# Nanobody edits against a Planctomycetia plasmid stabilization protein

A helical phenylalanine marked the binding site on this plasmid stabilization protein from Planctomycetia, amid charged helix surfaces and an N-terminal strand. All structures and binding outcomes here were computational estimates, and none was measured.

Target: MSYEIKLTRRALDDLDRLAGESRAEIDHLTRRFFEALARLEAMPLSCGLAYEDRLFREEIRHLLFKVHKGRSFRALFSIRGDAVWVLAVRGPGERPIRPEDLDD

Starting nanobody: EVQLQASGGGFVQPGGSLRLSCAASGYSASLYNIGWFRQAPGKEREFVSAIIKFGGGRTYYADSVKGRFTISRDNSKNTVYLQMNSLRAEDTATYYCAPLLSYGPRTASNEPAYWGQGTQVTVSS

Backbone model:
């Protein structure tokens, strides 16, 4: 089964916030992110529950992806029917996101 | 702020060709998936074509343009192109490019976060 990918504005804004000041850094982070999303199209359930899961009413999972050696970024997502909603992106060392941090 | 600018419209006879450009004025994660849309006077905007850079490397086309239009990207110029061949009168519309927020294996659908200015394509004898 293949899933539709739905990107929230918050997730894209997170990528822009997490990118460094150089255009090369923006391109590199974004490339790694979108390459990793292929797993969500095919096998979103292969990703584990996010640290944030217990804070939300719906199941929240995270996809880990590397941009730089040694530290992983996390794409937070939920499965809603035949779609995977990418809700936010967290950088290495960032605190777990809370429900009030996501816009309605 | 990143802006998308559509250009390259004009007047052309049926059967003719035009190449539209969607140029970005900066860099943003939102620019990796780009869609083309069009709107004829008095009608709803409709999806035309989309290109997904790394989430499968896919292109999408509305049935009405498949085989006649080709979407492509030149990363060195930060620009997406729509090559329109075999143009017909019903292709007459204002064409817009915008970030694409959802995609799947066969289809792309979109609620773009931002609509820039469009470029007019008129196909007439």
């Amino acid at each position: 089964m293949s899933y539709e990918i739905k990107l929230t504005r918050r997730a894209l804004d997170d990528l822009d916030r997490l990118a460094g000041e150089s255009r090369a850094e923006i391109d590199h982070l974004t490339r790694r992110f979108f390459e990793a999303l292929a797993r969500l199209e095919a096998m979103p359930l292969s990703c584990g529950l996010a640290y944030e899961d217990r804070l939300f009413r719906e199941e929240i999972r995270h996809l880990l992806f590397k941009v730089h050696k040694g530290r992983s970024f996390r794409a937070l997502f939920s499965i809603r029917g035949d779609a995977v909603w990418v809700l936010a992106v967290r950088g290495p060392g960032e605190r777990p996101i809370r429900p009030e941090d996501l816009d309605d | 702020e990143v802006q998308l600018q559509a250009s390259g419209g004009g007047f052309v006879q049926p059967g003719g060709s035009l190449r539209l450009s969607c140029a970005a004025s900066g860099y943003s994660a939102s620019l990796y998936n780009i869609g083309w849309f069009r709107q004829a006077p008095g009608k709803e905007r409709e999806f035309v074509s989309a290109i997904i850079k790394f989430g499968g490397g896919r292109t999408y086309y509305a049935d009405s343009v498949k085989g006649r239009f080709t979407i492509s990207r030149d990363n060195s110029k930060n620009t997406v192109y729509l090559q329109m061949n075999s143009l017909r009168a019903e292709d007459t519309a204002t064409y817009y490019c915008a970030p694409l927020l959802s995609y799947g294996p066969r289809t792309a659908s979109n609620e773009p976060a931002y609509w820039g200015q469009g470029t007019q394509v008129t196909v007439s004898s």

Numbering is sequential along each chain, not by an antibody scheme. Edited residues belong to the binder and their contact partners to the target. Each design was built on and compared with the working design, the best so far.

Design 1. Leu101His, Tyr103Trp and Thr107Asn altered CDR3, where Leu101 and Tyr103 paired backbones with target Leu7 and Ile5, and Thr107 grazed Glu4. The set ranked far lower. No reliable complex emerged; the strand pairing may have been disturbed, but no edit was isolated.

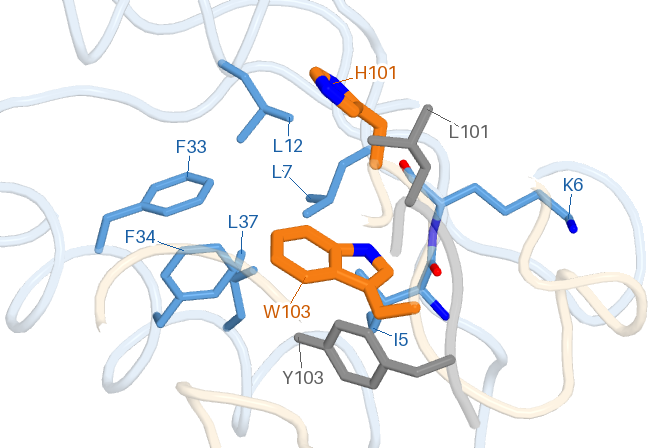
Tyr103Trp and Leu101His overlaid on the earlier pose near target Ile5 and Leu7, with old side chains gray, new ones orange and target residues blue. Dashes in these pictures mark polar contacts in a single prediction; the text counts only contacts that most of the models share.

Design 2. Tyr27Arg (CDR1), Phe54Tyr (CDR2) and Leu101Gln replaced residues lying against Arg23 and Ile26, Arg31 and Phe34, and the Leu7 backbone, respectively. Together they were computed to be unfavorable. Arg27 formed salt bridges to Asp16 and Glu21, and the other two kept their partners. However, the pose shifted and binder Ala29 left Leu15 and Asp16, possibly outweighing the gains.

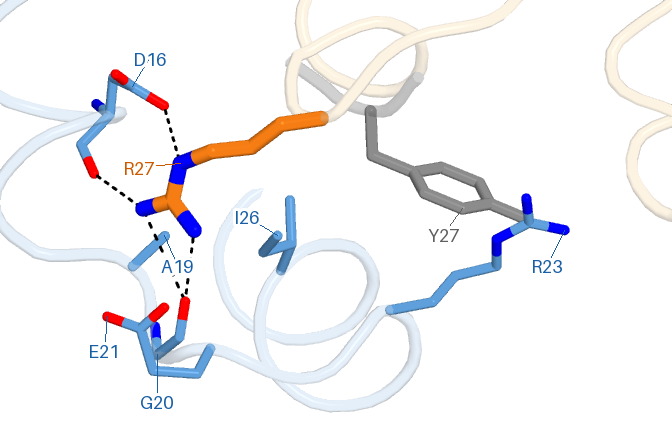
Tyr27Arg beside target Asp16, Glu21, Arg23 and Ile26.

Design 3. Tyr32Lys removed a CDR1 ring that hydrogen-bonded to Asp27 and rested on Thr30 and Phe34. It was expected to hurt greatly. The complex could not be modelled confidently, suggesting that this version of the loop relied on the tyrosine.

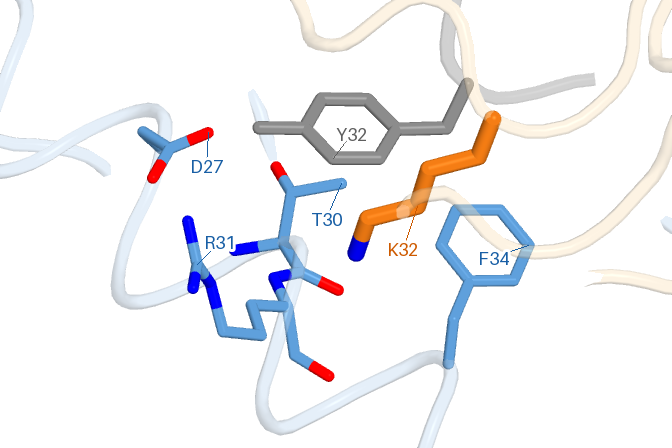
Tyr32Lys overlaid on the earlier pose near target Asp27, Thr30 and Phe34.

Design 4. Gly55Arg changed a CDR2 position without steady contacts, and Tyr103Met replaced the ring lying on Ile5. The pair ranked lower. Arg55 bridged to Glu41, and Met103 kept the backbone pairing while reaching Phe34. Binder Ser102 and Pro105 lost Lys6 and Ser2, so a looser hold on the strand may have been the cost.

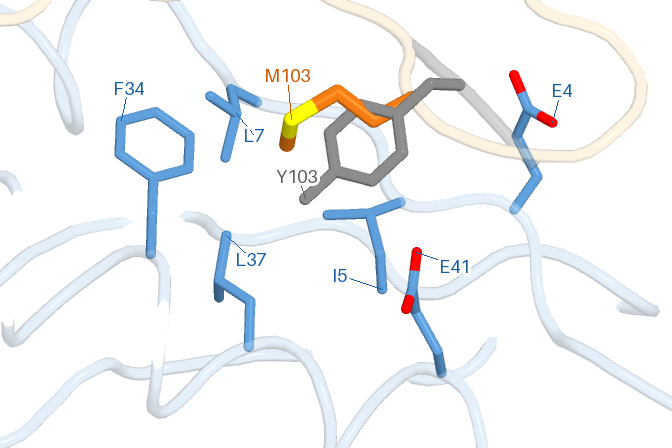
Tyr103Met among target Ile5, Leu7 and Phe34.

Design 5. Ser30Tyr enlarged a CDR1 residue that only brushed Leu12. It was expected to help, and this became the working design. Tyr30 lay against Leu12 and Asp13 and hydrogen-bonded to the latter, while the backbone of binder Ala113 bonded to Arg9. A ring tipped with a hydroxyl probably suited this partly hydrophobic, partly acidic patch.

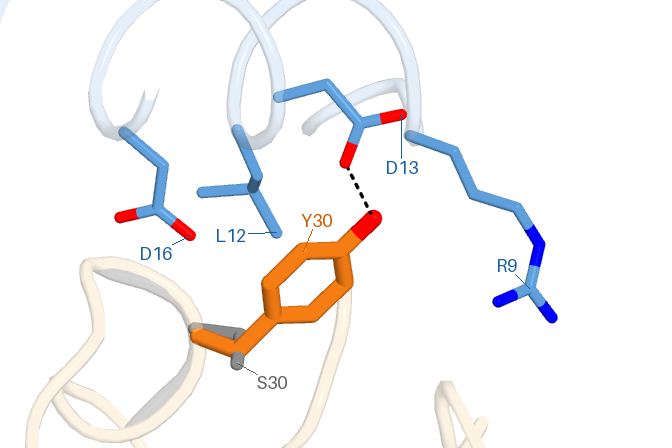
Ser30Tyr beside target Arg9, Leu12 and Asp13.

Design 6. Tyr27Met, Phe54Arg and Ala113Leu (CDR3) changed residues that contacted Arg23, Arg31 and Arg9, respectively. The combination was computed to be strongly unfavorable. Arg54 paired with Glu41 and Leu113 touched Arg9, but Met27 made only glancing contacts. The pose moved, and losing the hold of binder Ala29 and Tyr30 on the first helix probably contributed.

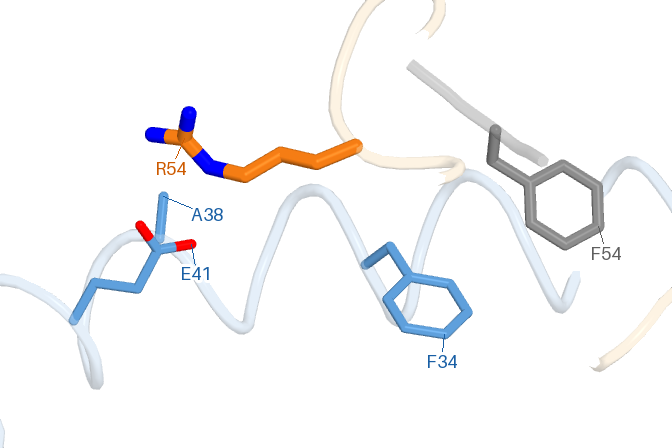
Phe54Arg near target Phe34, Ala38 and Glu41, with the old binder overlaid on the new pose.

Design 7. Phe54Tyr, alone this time, added a hydroxyl to the ring resting on Arg31. It ranked about level and was not retained. Tyr54 lay on Phe34 instead, apparently trading one packing contact for another.

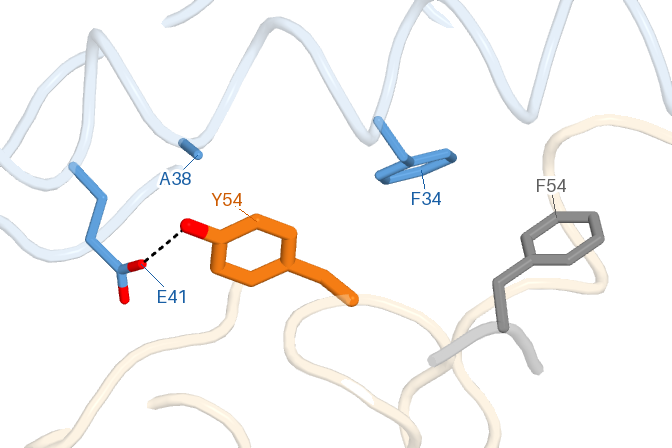
Phe54Tyr near target Phe34 and Ala38, with the old binder overlaid on the new pose.

Design 8. Tyr27Gly, Tyr30His and Ser102Asp replaced the partners of Arg23, of Leu12 and Asp13, and of Lys6. They were expected to hurt severely. No dependable pose was found. Losing both CDR1 tyrosines was a plausible cause, although Asp102 would also have sat near the like-charged Glu4.

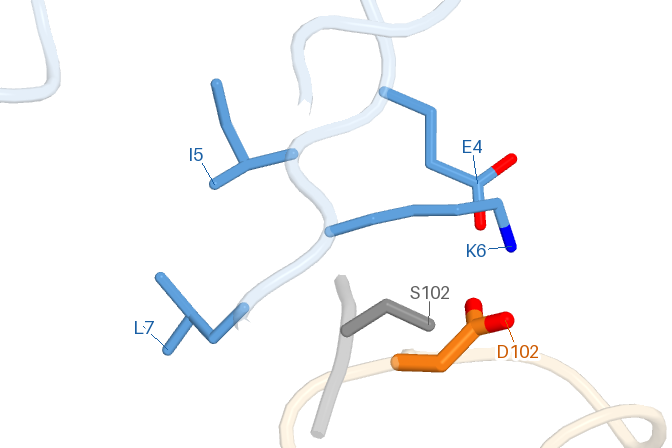
Ser102Asp overlaid on the earlier pose near target Glu4 and Lys6.

Design 9. Tyr30Ser took the ring away from Leu12 and Asp13, and Lys53Arg changed a CDR2 residue by then only grazing Asp27. The pair ranked much lower. Both new residues made marginal contacts, and binder Arg106 gained a backbone bond to Glu4 but approached the positive Lys6. Undoing design 5 likely explained part of the decline.

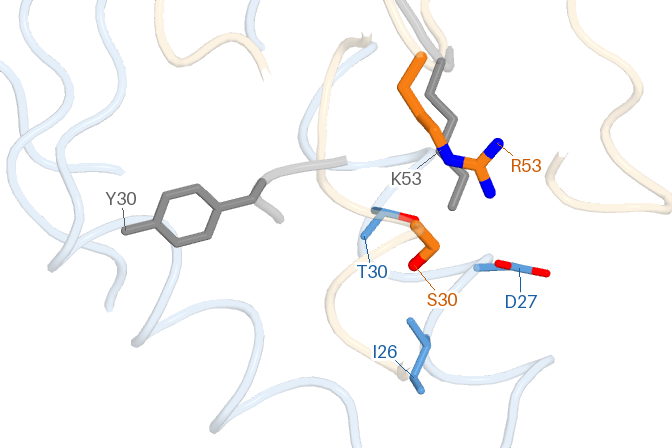
Tyr30Ser and Lys53Arg near target Ile26, Asp27 and Thr30, with the old binder overlaid on the new pose.

Design 10. Tyr27Gln, Ser28Lys and Ser102Leu replaced residues hydrogen-bonded to Arg23 and Asp16 and one touching Lys6. The result was computed to be highly unfavorable. With no trustworthy complex to inspect, the cause remained unresolved.

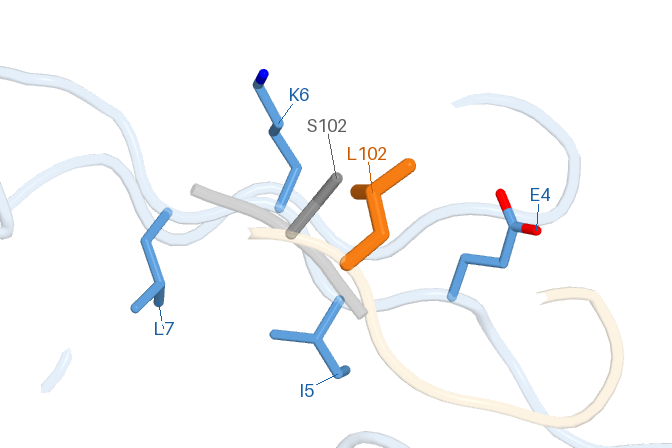
Ser102Leu overlaid on the earlier pose near target Glu4 and Lys6.

Design 11. Tyr27Asp put a negative charge in place of the ring that lay against and hydrogen-bonded to Arg23. It ranked far lower. The new aspartate found no steady partner, the pose shifted, and binder Ala29 and Tyr30 lost contacts with the first helix. The tyrosine therefore appeared to hold CDR1 in position.

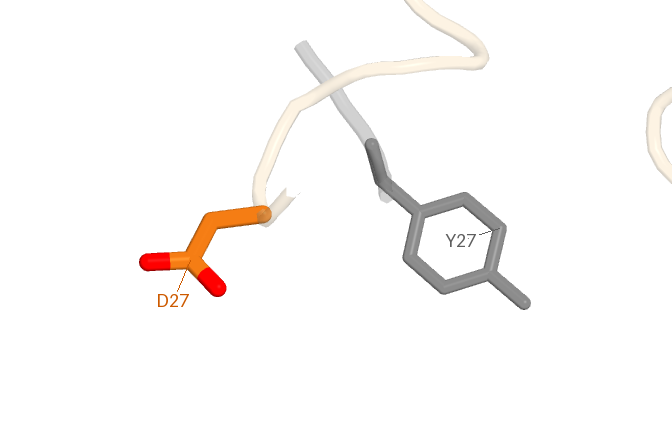
Tyr27Asp, with the old binder overlaid on the new pose and no target residue near enough to draw.

Design 12. Tyr27Gln and Lys53Arg were combined, changing the partner of Arg23 and the lysine at the edge of Asp27. They were expected to hurt. Gln27 hydrogen-bonded to Asp16, while Arg53 had no lasting contact. The pose slipped as in design 11, again suggesting that the ring positioned the loop.

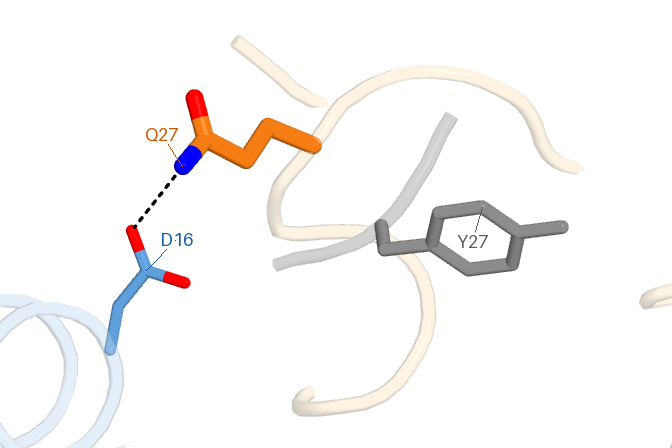
Tyr27Gln beside target Asp16, with the old binder overlaid on the new pose.

Design 13. Leu31Ser changed a CDR1 residue without steady contacts, and Tyr32Lys replaced the ring on Thr30 and Phe34. The pair was computed to be favorable and was carried forward. Lys32 kept that packing and formed a salt bridge to Asp27, while Ser31 stayed off the target. Binder Ala29, Lys53 and Phe54 gained Leu12, Phe34 and Leu37, respectively. The contrast with design 3 suggested that the lysine needed Tyr30, Ser31 or both alongside it.

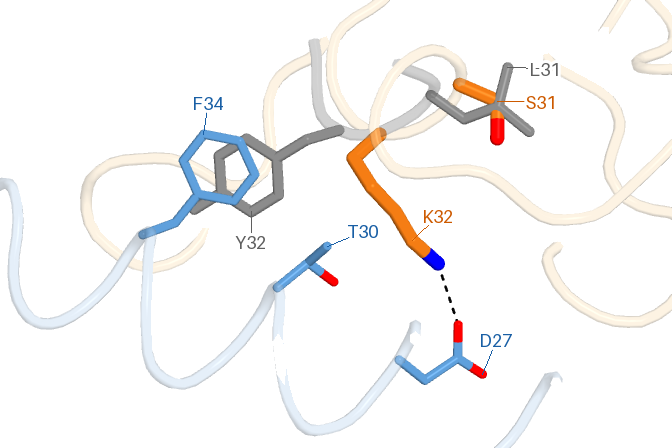
Tyr32Lys and Leu31Ser near target Asp27, Thr30 and Phe34.

Design 14. In CDR2, Ile52Glu changed a residue with no steady partner, and Arg58Ser removed the salt bridge to Glu41. The design ranked far lower. Neither replacement engaged the target, and binder Asn33 lost Phe34 while Phe54 lost Leu37 and Ala38. The missing bridge or the added negative charge could have been responsible.

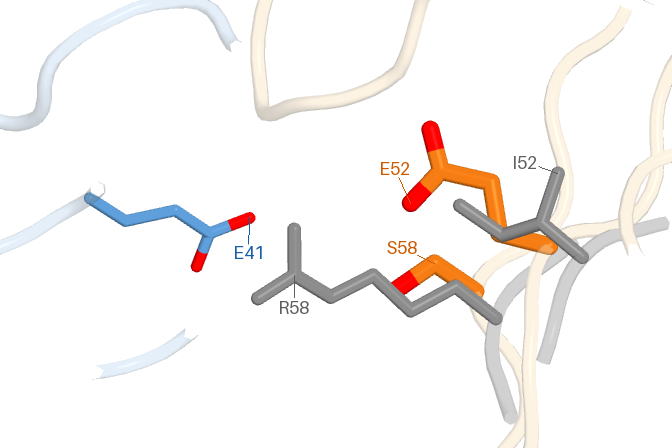
Arg58Ser and Ile52Glu near target Glu41.

Design 15. Ser28His and Ala29Ser altered two residues hydrogen-bonded to Asp16, with Ala29 also nestled against Leu12 and Leu15. Phe54Tyr changed a ring now spanning Phe34, Leu37, Ala38 and Glu41. The set was expected to hurt substantially. No credible pose resulted. Since Phe54Tyr had been neutral earlier, crowding or added polarity in CDR1 seemed the likelier cause.

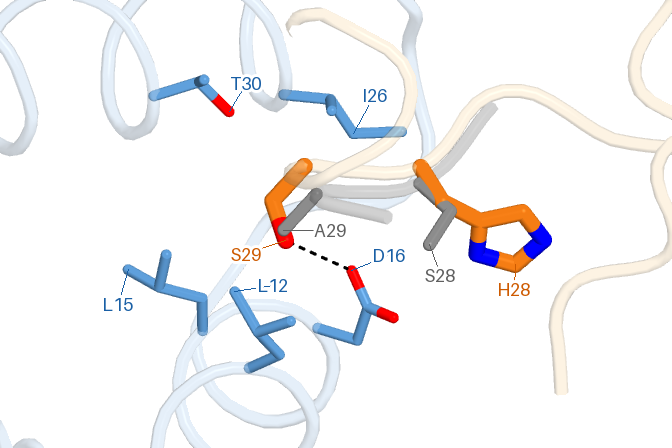
Ala29Ser and Ser28His near target Leu12, Leu15 and Asp16.

Design 16. Lys53Tyr, Phe54Gly and Ser102Trp replaced residues resting on Phe34, on the patch from Phe34 to Glu41, and on Lys6. The trio ranked higher and became the working design. Tyr53 covered Thr30, Arg31 and Phe34 and hydrogen-bonded to the Asp27 backbone, whereas Gly54 barely reached the helix. Trp102 lay across Glu4 and Lys6. The new rings may have outweighed the loss of binder Phe54 and of the Ala113 bond to Arg9, but their separate effects were unknown.

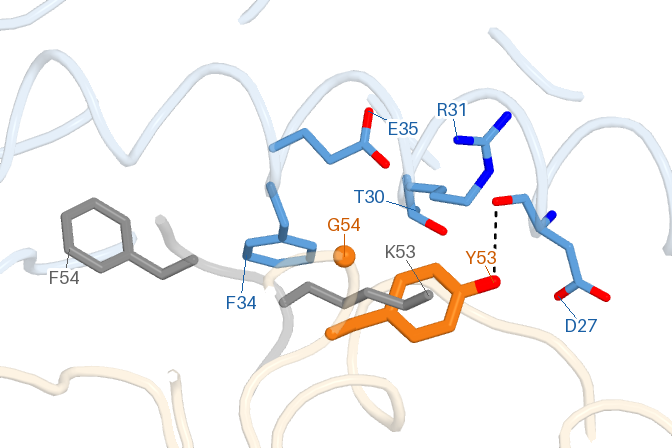
Phe54Gly and Lys53Tyr near target Asp27, Thr30, Arg31 and Phe34, with the old binder overlaid on the new pose.

Design 17. Arg58Phe exchanged the charged partner of Glu41 for a hydrophobic ring. It was computed to be strongly unfavorable. The complex could no longer be placed with confidence, which, with design 14, pointed to the salt bridge as an anchor.

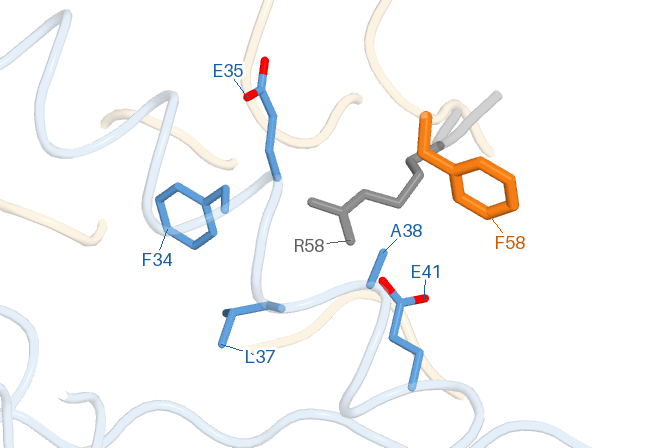
Arg58Phe overlaid on the earlier pose near target Ala38 and Glu41.

Design 16 was the best overall and ranked far higher than the start, with a confidently predicted interface. It carried Ser30Tyr, Leu31Ser, Tyr32Lys, Lys53Tyr, Phe54Gly and Ser102Trp.

Final nanobody: EVQLQASGGGFVQPGGSLRLSCAASGYSAYSKNIGWFRQAPGKEREFVSAIIYGGGGRTYYADSVKGRFTISRDNSKNTVYLQMNSLRAEDTATYYCAPLLWYGPRTASNEPAYWGQGTQVTVSS

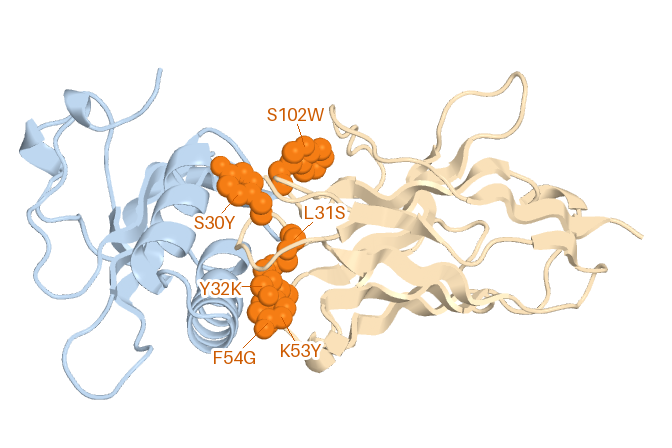
The final complex, with the target pale blue, the binder pale orange and side chains differing from the start as orange spheres.

The predictions favored three binder features most clearly: Tyr27 against target Arg23, Tyr30 over target Leu12 and Asp13, and Arg58 paired with target Glu41. Support for the rest came from combined edits. Small binder residues at 28 and 29 fitted beside target Leu15 and Asp16. Around target Asp27 and Phe34, the preferred binder offered a long positive side chain at 32, accompanied by Tyr30 and Ser31, and an aromatic one at 53 next to Gly54. Along the target strand, it kept backbone pairing through Leu101 and Tyr103, with a broad ring at 102. The predictions disfavored removing the ring at binder position 27 or the positive charge at 58, and new salt bridges did not compensate in designs that displaced CDR1 or loosened the strand contacts.